Nanobody design against a WbqC family protein from Bacillales

Target sequence: MKRLIVAVHQPNYIPWIGFFDKMDQADIFVILDTVQHSRTSVTHRNSIKCPSGSLLLSVPLQNKGQAINQLMINEDHNWNDNHWKSIAYNYRRSKYWELYEDDFKQIYQSNWKHLVDLNMSIIQLVINILKIETNVVKESTFPVDMGVGSSRIVNICKHIGATTYLSGIGAKAYNDEQQFEQNDINLVYQEFIHPYYNQQWGPFMSHLSVLDLIFNQGPQSIDIIRNYRNSTKKSEVYNG

Starting nanobody, numbered sequentially along the chain: EVQLVESGGGLVQAGGSLRLSCVASGISLSELNLAWYRQPPGNERDWVATIHDENGKYADSVKGRFTVSRDNAKNTLYLQMNSLEPEDTATYYCWDLLRDIWGQGTLVTVSS

This is the structural model for those sequences.
């Protein structure tokens, strides 16, 4: 393999479409499960569509201020039943609900202690649905500490032998481009174009959970993501 | 079943050279993401080198002295260690990133 594209991301709950677009473009996708959780993080929450707009689903946590892989779900809440009922109520009339219902129901019926295990189970199910072939690894499986701050990403890339690091555009202000260059790593940015597609309820709403895409669009969901990604290329025609 | 077996360790005088081998079985080397790590006596494991295609990445402490290479026909990853120093004394391991699989290790001792 002459070119090796690495991307990184925190293990988000029911992630948005851009998470999977980034993953689909990488050869190896590293889950940053050892970074510190912040209160403003989307690691434990995301939105689905409902008749009045969007509905935020938030997984209750026992602890805070620790590494993401140490976060435990607060079992005193009936969160899993409540989240499942919200998802089912809002998507059971979607075109592809019955195709995926049982697989997601099994996840929500399971007893989850650690947030990361819940999130990774959902992420893996969505990977399978989307037919993404990217190799996904957790940073916690690396035999050494990758460090902190801006050098953490560079160290991950070096340990993998990456030729290219695919960064989210939101990190442009934080990336130390000289560190990547000094380590012979080509830094590129994700140019995400949010797709339009038929949804339940009212006008189109962007930046929801990927669940909105897969329940409404089913097996063609990955083609929708890829066709919109390619729409910035001159003279290119979508094959959706 | 995927297995990794290191060999080539031993006792060497400072300034000397050794070549370590990591033989993969149960899978083609081209399907693995392999790296060399080492564990000095009484210390934690340290990253040494990784190879992607023909290009090596190296820890600063070994850059210029160590070279990682592969021979797909022999399903083997190599670590050529030159200008060895006593601080290179460690058990050397190969590791597969994707499966989190280690070899048994091979001991390198560098005497002054």
């Amino acid at each position: 393999m002459k070119r090796l594209i690495v991307a990184v991301h925190q293990p988000n709950y029911i992630p948005w479409i851009g998470f999977f677009d980034k993953m689909d473009q990488a050869d190896i996708f590293v889950i940053l499960d050892t970074v510190q959780h912040s209160r403003t993080s989307v690691t434990h929450r995301n939105s689905i569509k409902c008749p009045s707009g969007s509905l935020l689903l938030s997984v209750p946590l026992q602890n805070k201020g620790q590494a993401i892989n140490q976060l435990m779900i607060n079992e005193d809440h009936n969160w899993n039943d409540n989240h499942w009922k919200s998802i089912a109520y809002n998507y059971r009339r979607s075109k592809y609900w019955e195709l995926y219902e049982d697989d997601f129901k099994q996840i929500y019926q399971s007893n989850w202690k650690h947030l990361v295990d819940l999130n990774m189970s959902i992420i893996q199910l969505v990977i399978n649905i989307l037919k993404i072939e990217t190799n996904v690894v957790k940073e916690s499986t690396f035999p050494v500490d990758m460090g902190v701050g801006s050098s953490r990403i560079v160290n991950i890339c070096k340990h993998i032998g990456a030729t290219t690091y695919l960064s989210g555009i939101g990190a442009k202000a934080y990336n130390d481009e000289q560190q990547f260059e000094q380590n012979d790593i080509n830094l590129v940015y994700q140019e995400f174009i949010h797709p339009y597609y038929n949804q339940q309820w009212g006008p189109f709403m962007s930046h929801l959970s990927v669940l909105d895409l897969i329940f409404n669009q089913g097996p063609q969901s990955i083609d929708i993501i890829r066709n919109y990604r390619n729409s910035t290329k001159k003279s290119e025609v979508y094959n959706g | 079943e995927v297995q990794l077996v290191e060999s080539g360790g031993g006792l060497v005088q400072a300034g000397g050279s050794l070549r370590l081998s990591c033989v993969a079985s149960g899978i083609s080397l081209s399907e693995l993401n392999l790296a060399w790590y080492r564990q000095p006596p009484g210390n934690e494991r340290d990253w040494v080198a990784t190879i992607h295609d023909e290009n090596g990445k190296y820890a600063d402490s070994v850059k210029g002295r160590f070279t990682v290479s592969r021979d797909n026909a022999k399903n083997t990853l190599y670590l050529q260690m030159n200008s060895l120093e006593p601080e290179d004394t460690a058990t050397y391991y190969c590791w597969d990133l994707l499966r989190d699989i280690w070899g048994q290790g091979t001991l390198v001792t560098v005497s002054s």

All structures and outcomes here are predicted by computation, and none has been measured.

Round 1 makes two swaps in the nanobody's CDR2, D53V and K57M. D53 lies against target M1 and K2, and K57 hydrogen bonds to the backbone of target N183. The modelled interaction gets weaker, and the variant has no reliable placement on the target. Both swaps remove a charge, but their effects cannot be separated. The starting design remains the baseline.

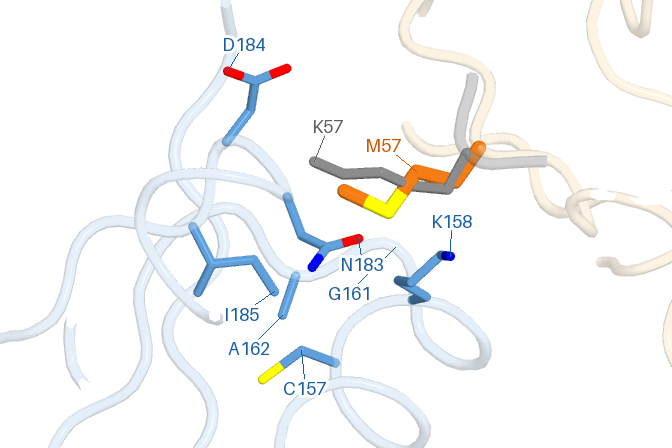
K57M near target K158, G161 and N183, with the old side chain gray, the new one orange and target residues blue. Here and below, any dashes link polar atoms that lie close in one sampled model; the discussion ignores those that don't recur across predictions.

Round 2 tries K57Y alone, putting an aromatic ring in place of the flexible lysine that reaches target N183. The result is a large predicted loss. No dependable pose emerges, so the cause is unclear, though tyrosine may be unable to reproduce the lysine's backbone bond.

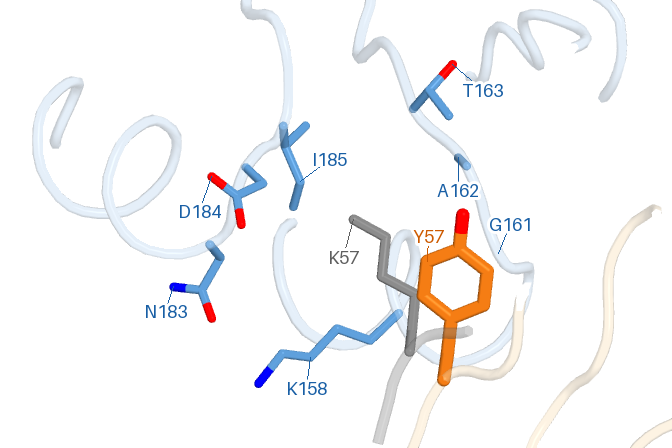
K57Y with target G161, T163 and N183.

Round 3 moves to CDR3 with L97I, where the leucine rests against target F142 and I160. The swap is predicted to weaken binding sharply. Isoleucine is just as hydrophobic but branches nearer the backbone, which may fit poorly in this version of the loop. The docking is too uncertain to tell.

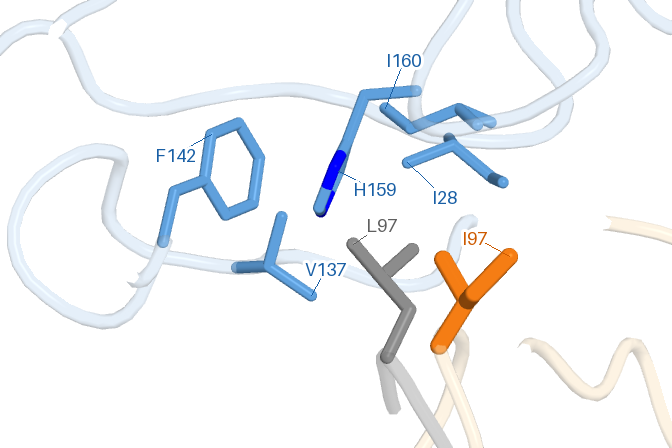
L97I with target I28, V137, F142 and I160.

Round 4 tests L98M at the next CDR3 position, whose leucine touches N135 on a target strand. The modelled interaction gets much weaker, with no settled binding arrangement. An unbranched, flexible methionine may give less defined packing here.

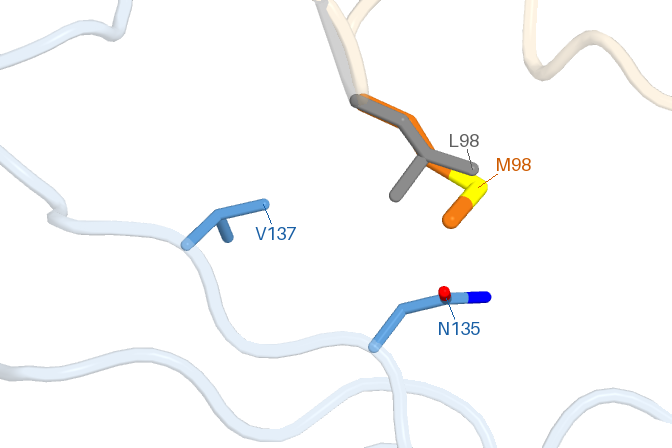
L98M laid onto the baseline pose, beside target N135 and V137.

Round 5 is L97F, enlarging the side chain that meets target F142 and I160. A large predicted loss follows, and the new contacts cannot be read with confidence. The ring may be too bulky for the space.

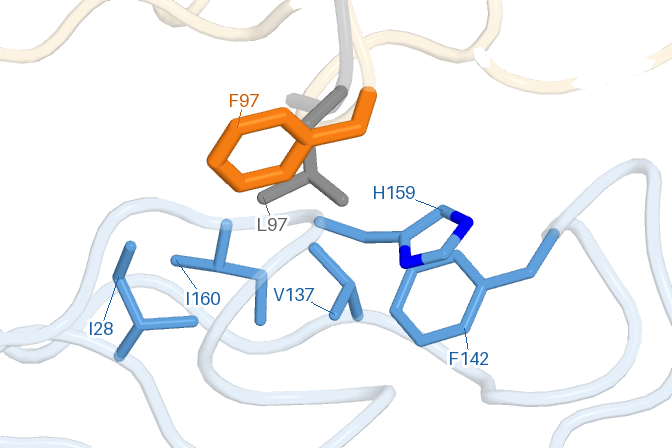
L97F with target V137, F142 and I160.

Round 6 makes D53N, keeping the shape of the CDR2 residue beside target M1 and K2 while removing its charge. Predicted binding weakens greatly, and the complex is poorly defined. Losing an attraction to the target's positively charged amino terminus and K2 could explain this, and would also fit round 1.

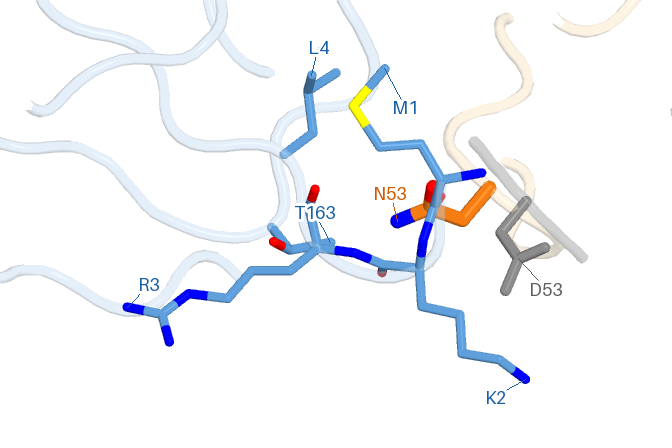
D53N laid onto the baseline pose, near target M1, K2 and R3.

Round 7 swaps W95I in CDR3, where the tryptophan covers F142 and P143 in a target loop. The modelled interaction becomes far weaker and yields no trustworthy pose. Isoleucine probably cannot replace the broad, flat surface that an indole offers to phenylalanine and proline rings.

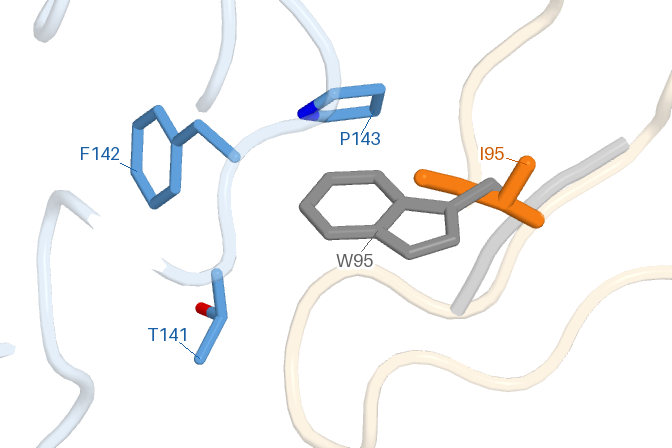
W95I laid onto the baseline pose, with target T141, F142 and P143.

Round 8 tries H52G. This CDR2 histidine hydrogen bonds to the backbone of target K2 and touches K2, L4 and G161. The predicted loss is large, and the nanobody's position becomes uncertain. Glycine removes the whole side chain and loosens the backbone, either of which could be responsible.

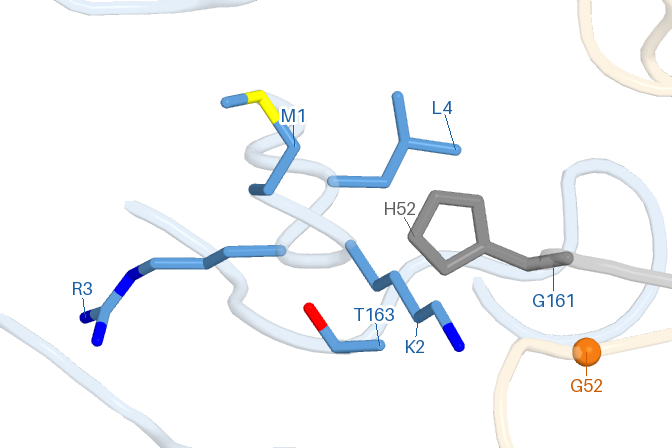
H52G with target K2, L4 and G161.

Round 9 combines Y58M and L97I. Y58 in CDR2 only grazes target K158, while L97 meets target F142 and I160. Together the swaps are predicted to weaken binding heavily, again without a credible pose. L97I alone does likewise on this baseline, so little can be learned about Y58M.

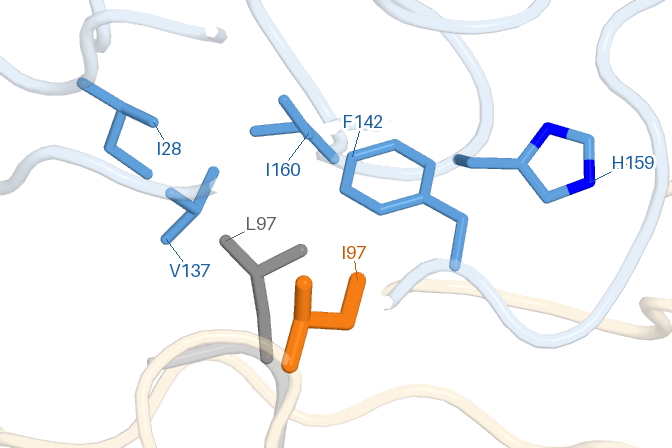
L97I laid onto the baseline pose, with target V137, F142 and I160.

Round 10 makes L98I, moving the branch point of the CDR3 side chain that touches target N135. The result is a large predicted gain. I98 keeps N135 and also reaches target I28. Elsewhere, nanobody N33 gains a hydrogen bond to the backbone of target I160, framework Y37 trades packing against target H159 for a hydrogen bond to it, and W95 adds target T141. Reaching the hydrophobic I28 may help seat the whole binding face. This variant becomes the baseline.

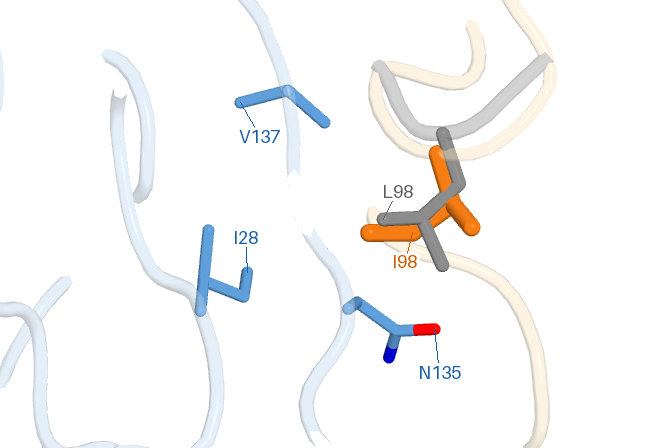
L98I with target I28, N135 and V137.

Round 11 repeats K57Y on the new baseline, where the lysine bonds to the backbones of target N183 and D184. The modelled interaction gets much weaker. Y57 lies against target G161 and makes neither bond, which may be a poor trade in this setting.

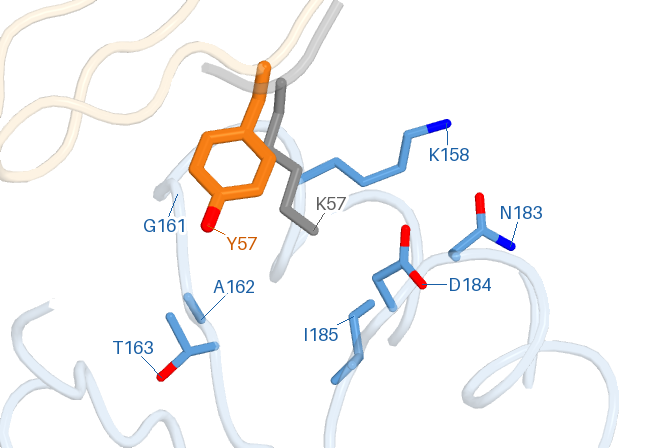
K57Y with target G161, N183 and D184.

Round 12 tries E54D, shortening a CDR2 residue that has no persistent contact with the target. Predicted binding is essentially unchanged. D54 makes no lasting contact either and keeps the charge, so the target probably sees little difference. The baseline keeps E54.

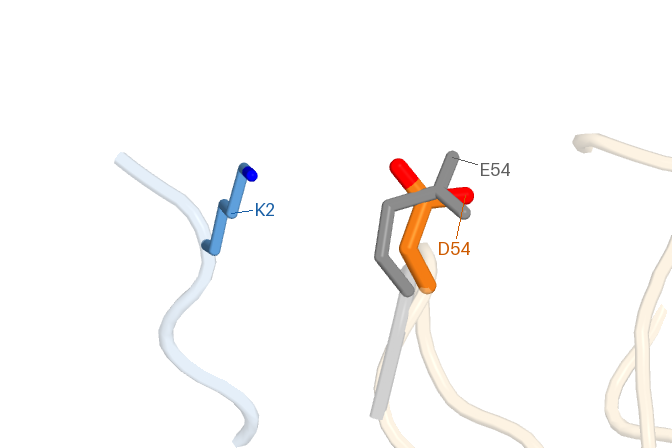
E54D with target K2.

Round 13 swaps N33H in CDR1, where the asparagine hydrogen bonds to the backbone of target I160. The modelled interaction gets stronger. H33 preserves that bond and adds contact with target L4 and I28, although nanobody D100 loses touch with target T141. Histidine likely suits the spot because it pairs a hydrogen-bonding nitrogen with a ring that can cover hydrophobic strand residues. H33 joins the baseline.

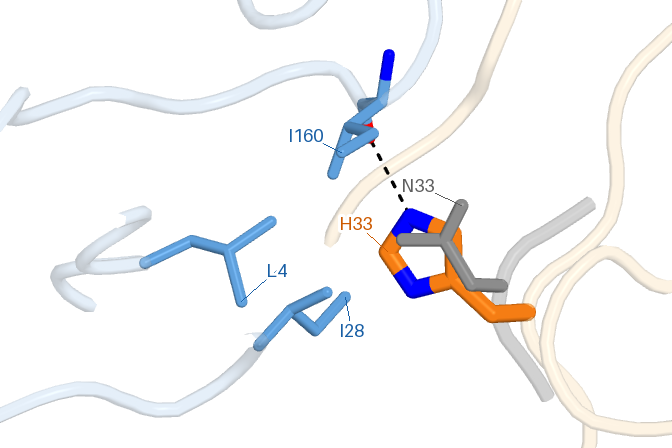
N33H with target L4, I28 and I160.

Round 14 tests I98F, placing a ring where isoleucine meets target I28 and N135. The prediction stays about level. F98 touches the same residues, and nanobody D100 regains target T141. The site seems to accept either shape when I28 is reached, with no benefit from extra bulk. I98 stays.

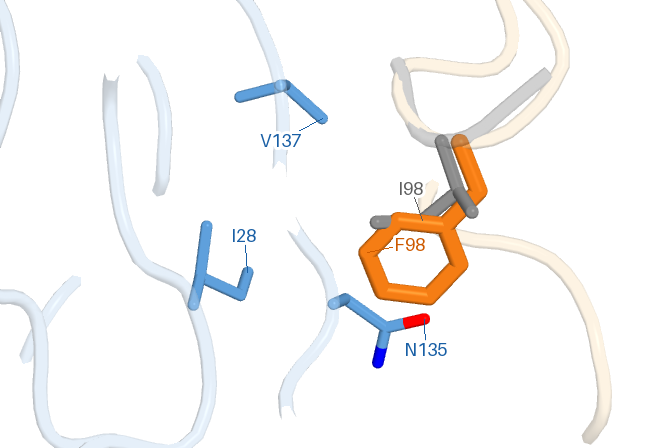
I98F with target I28, N135 and V137.

Round 15 pairs K57F with L97I. In the baseline, K57 touches target G161 and bonds to the N183 backbone, while L97 sits against target V137 and I160. The pair is predicted to strengthen binding. F57 lies over target G161 and T163, and I97 shifts to target F142. Nanobody Y37 adds packing against target H159 but leaves V144, D100 picks up target T141, and H52 loses its bond to target K2.

This round alone cannot assign the credit. L97I gave a large predicted loss in the starting design, so its surroundings appear to matter, perhaps the neighbouring I98 or H33. The contacts do not explain why F57 is accommodated when Y57 was not. Both swaps enter the baseline.

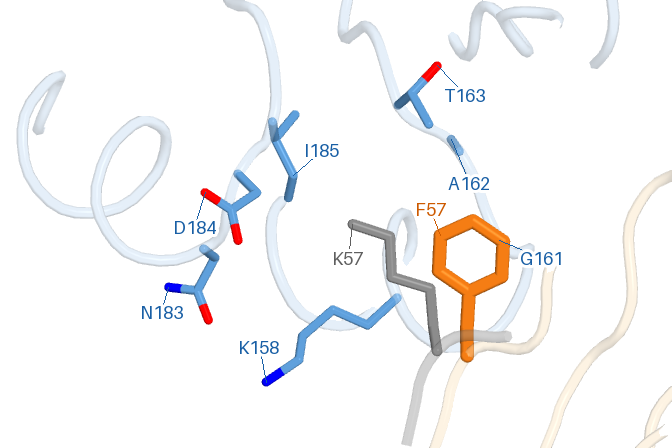
K57F with target G161, T163 and N183.

Round 16 makes D53E, lengthening an acidic CDR2 residue that now only brushes target K2. The modelled interaction holds steady. E53 makes fuller contact with K2 to no evident benefit, consistent with charge mattering more than length here. D53 is retained.

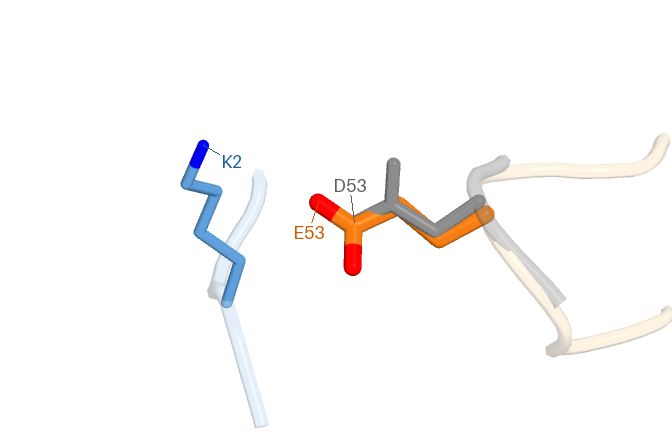
D53E with target K2.

Round 17 makes the reversion F57K, removing the ring that covers target G161 and T163. There is no appreciable predicted change. K57 touches G161 without its earlier bond to N183, while nanobody H33 picks up target L4 and H52 recovers its bond to the K2 backbone. Since lysine does about as well as phenylalanine with I97 present, L97I is the likelier source of the predicted gain in round 15. The baseline keeps F57.

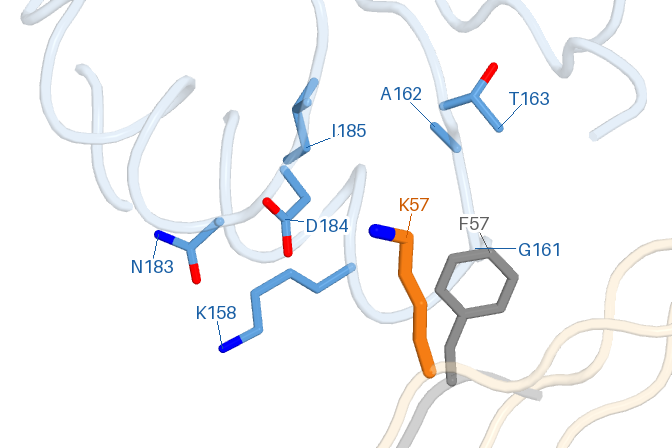
F57K with target G161, T163 and N183.

The best design overall is the one from round 15, carrying N33H, K57F, L97I and L98I. Its modelled interaction is far stronger than the starting design's, and its interface is predicted with confidence.

Final nanobody: EVQLVESGGGLVQAGGSLRLSCVASGISLSELHLAWYRQPPGNERDWVATIHDENGFYADSVKGRFTVSRDNAKNTLYLQMNSLEPEDTATYYCWDIIRDIWGQGTLVTVSS

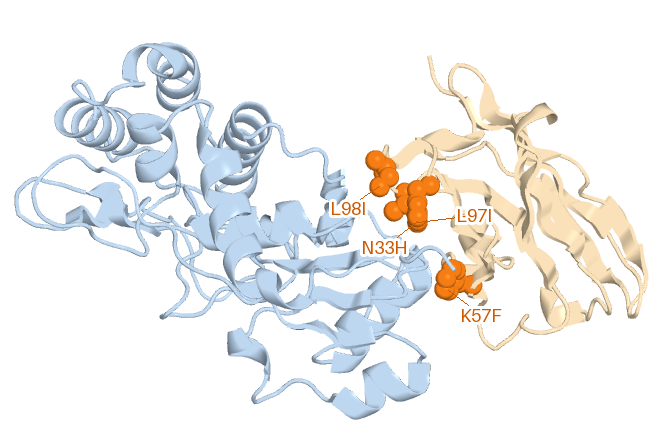
The whole final complex, with the target pale blue, the nanobody pale orange and side chains that differ from the start shown as orange spheres.

Against this target, the predictions favor a hydrophobic CDR3 over T141, F142, P143 and the nearby strands. In the nanobody, that means a broad ring at W95, isoleucine or phenylalanine at 98 to reach target I28 and N135, and isoleucine at 97 against target F142, a choice favored only with I98 and H33 already in place. Framework Y37, R45 and W102 also gather around target P143, though they were never varied.

At the target's helical K158 to I160, the predictions favor packing combined with hydrogen bonds. Nanobody H33 bonds to the I160 backbone while covering I28, and the unvaried Y37 and T50 bond to H159, with W47 lying against K158 and H159. Near the target's amino terminus, they favor keeping nanobody H52 and an acidic residue at 53. Position 57 accepts lysine or phenylalanine in the final setting, and 54 takes either acid. The swaps to avoid are tyrosine at 57 and, judging from the starting design alone, glycine at 52, a neutral residue at 53, isoleucine at 95, phenylalanine at 97 and methionine at 98.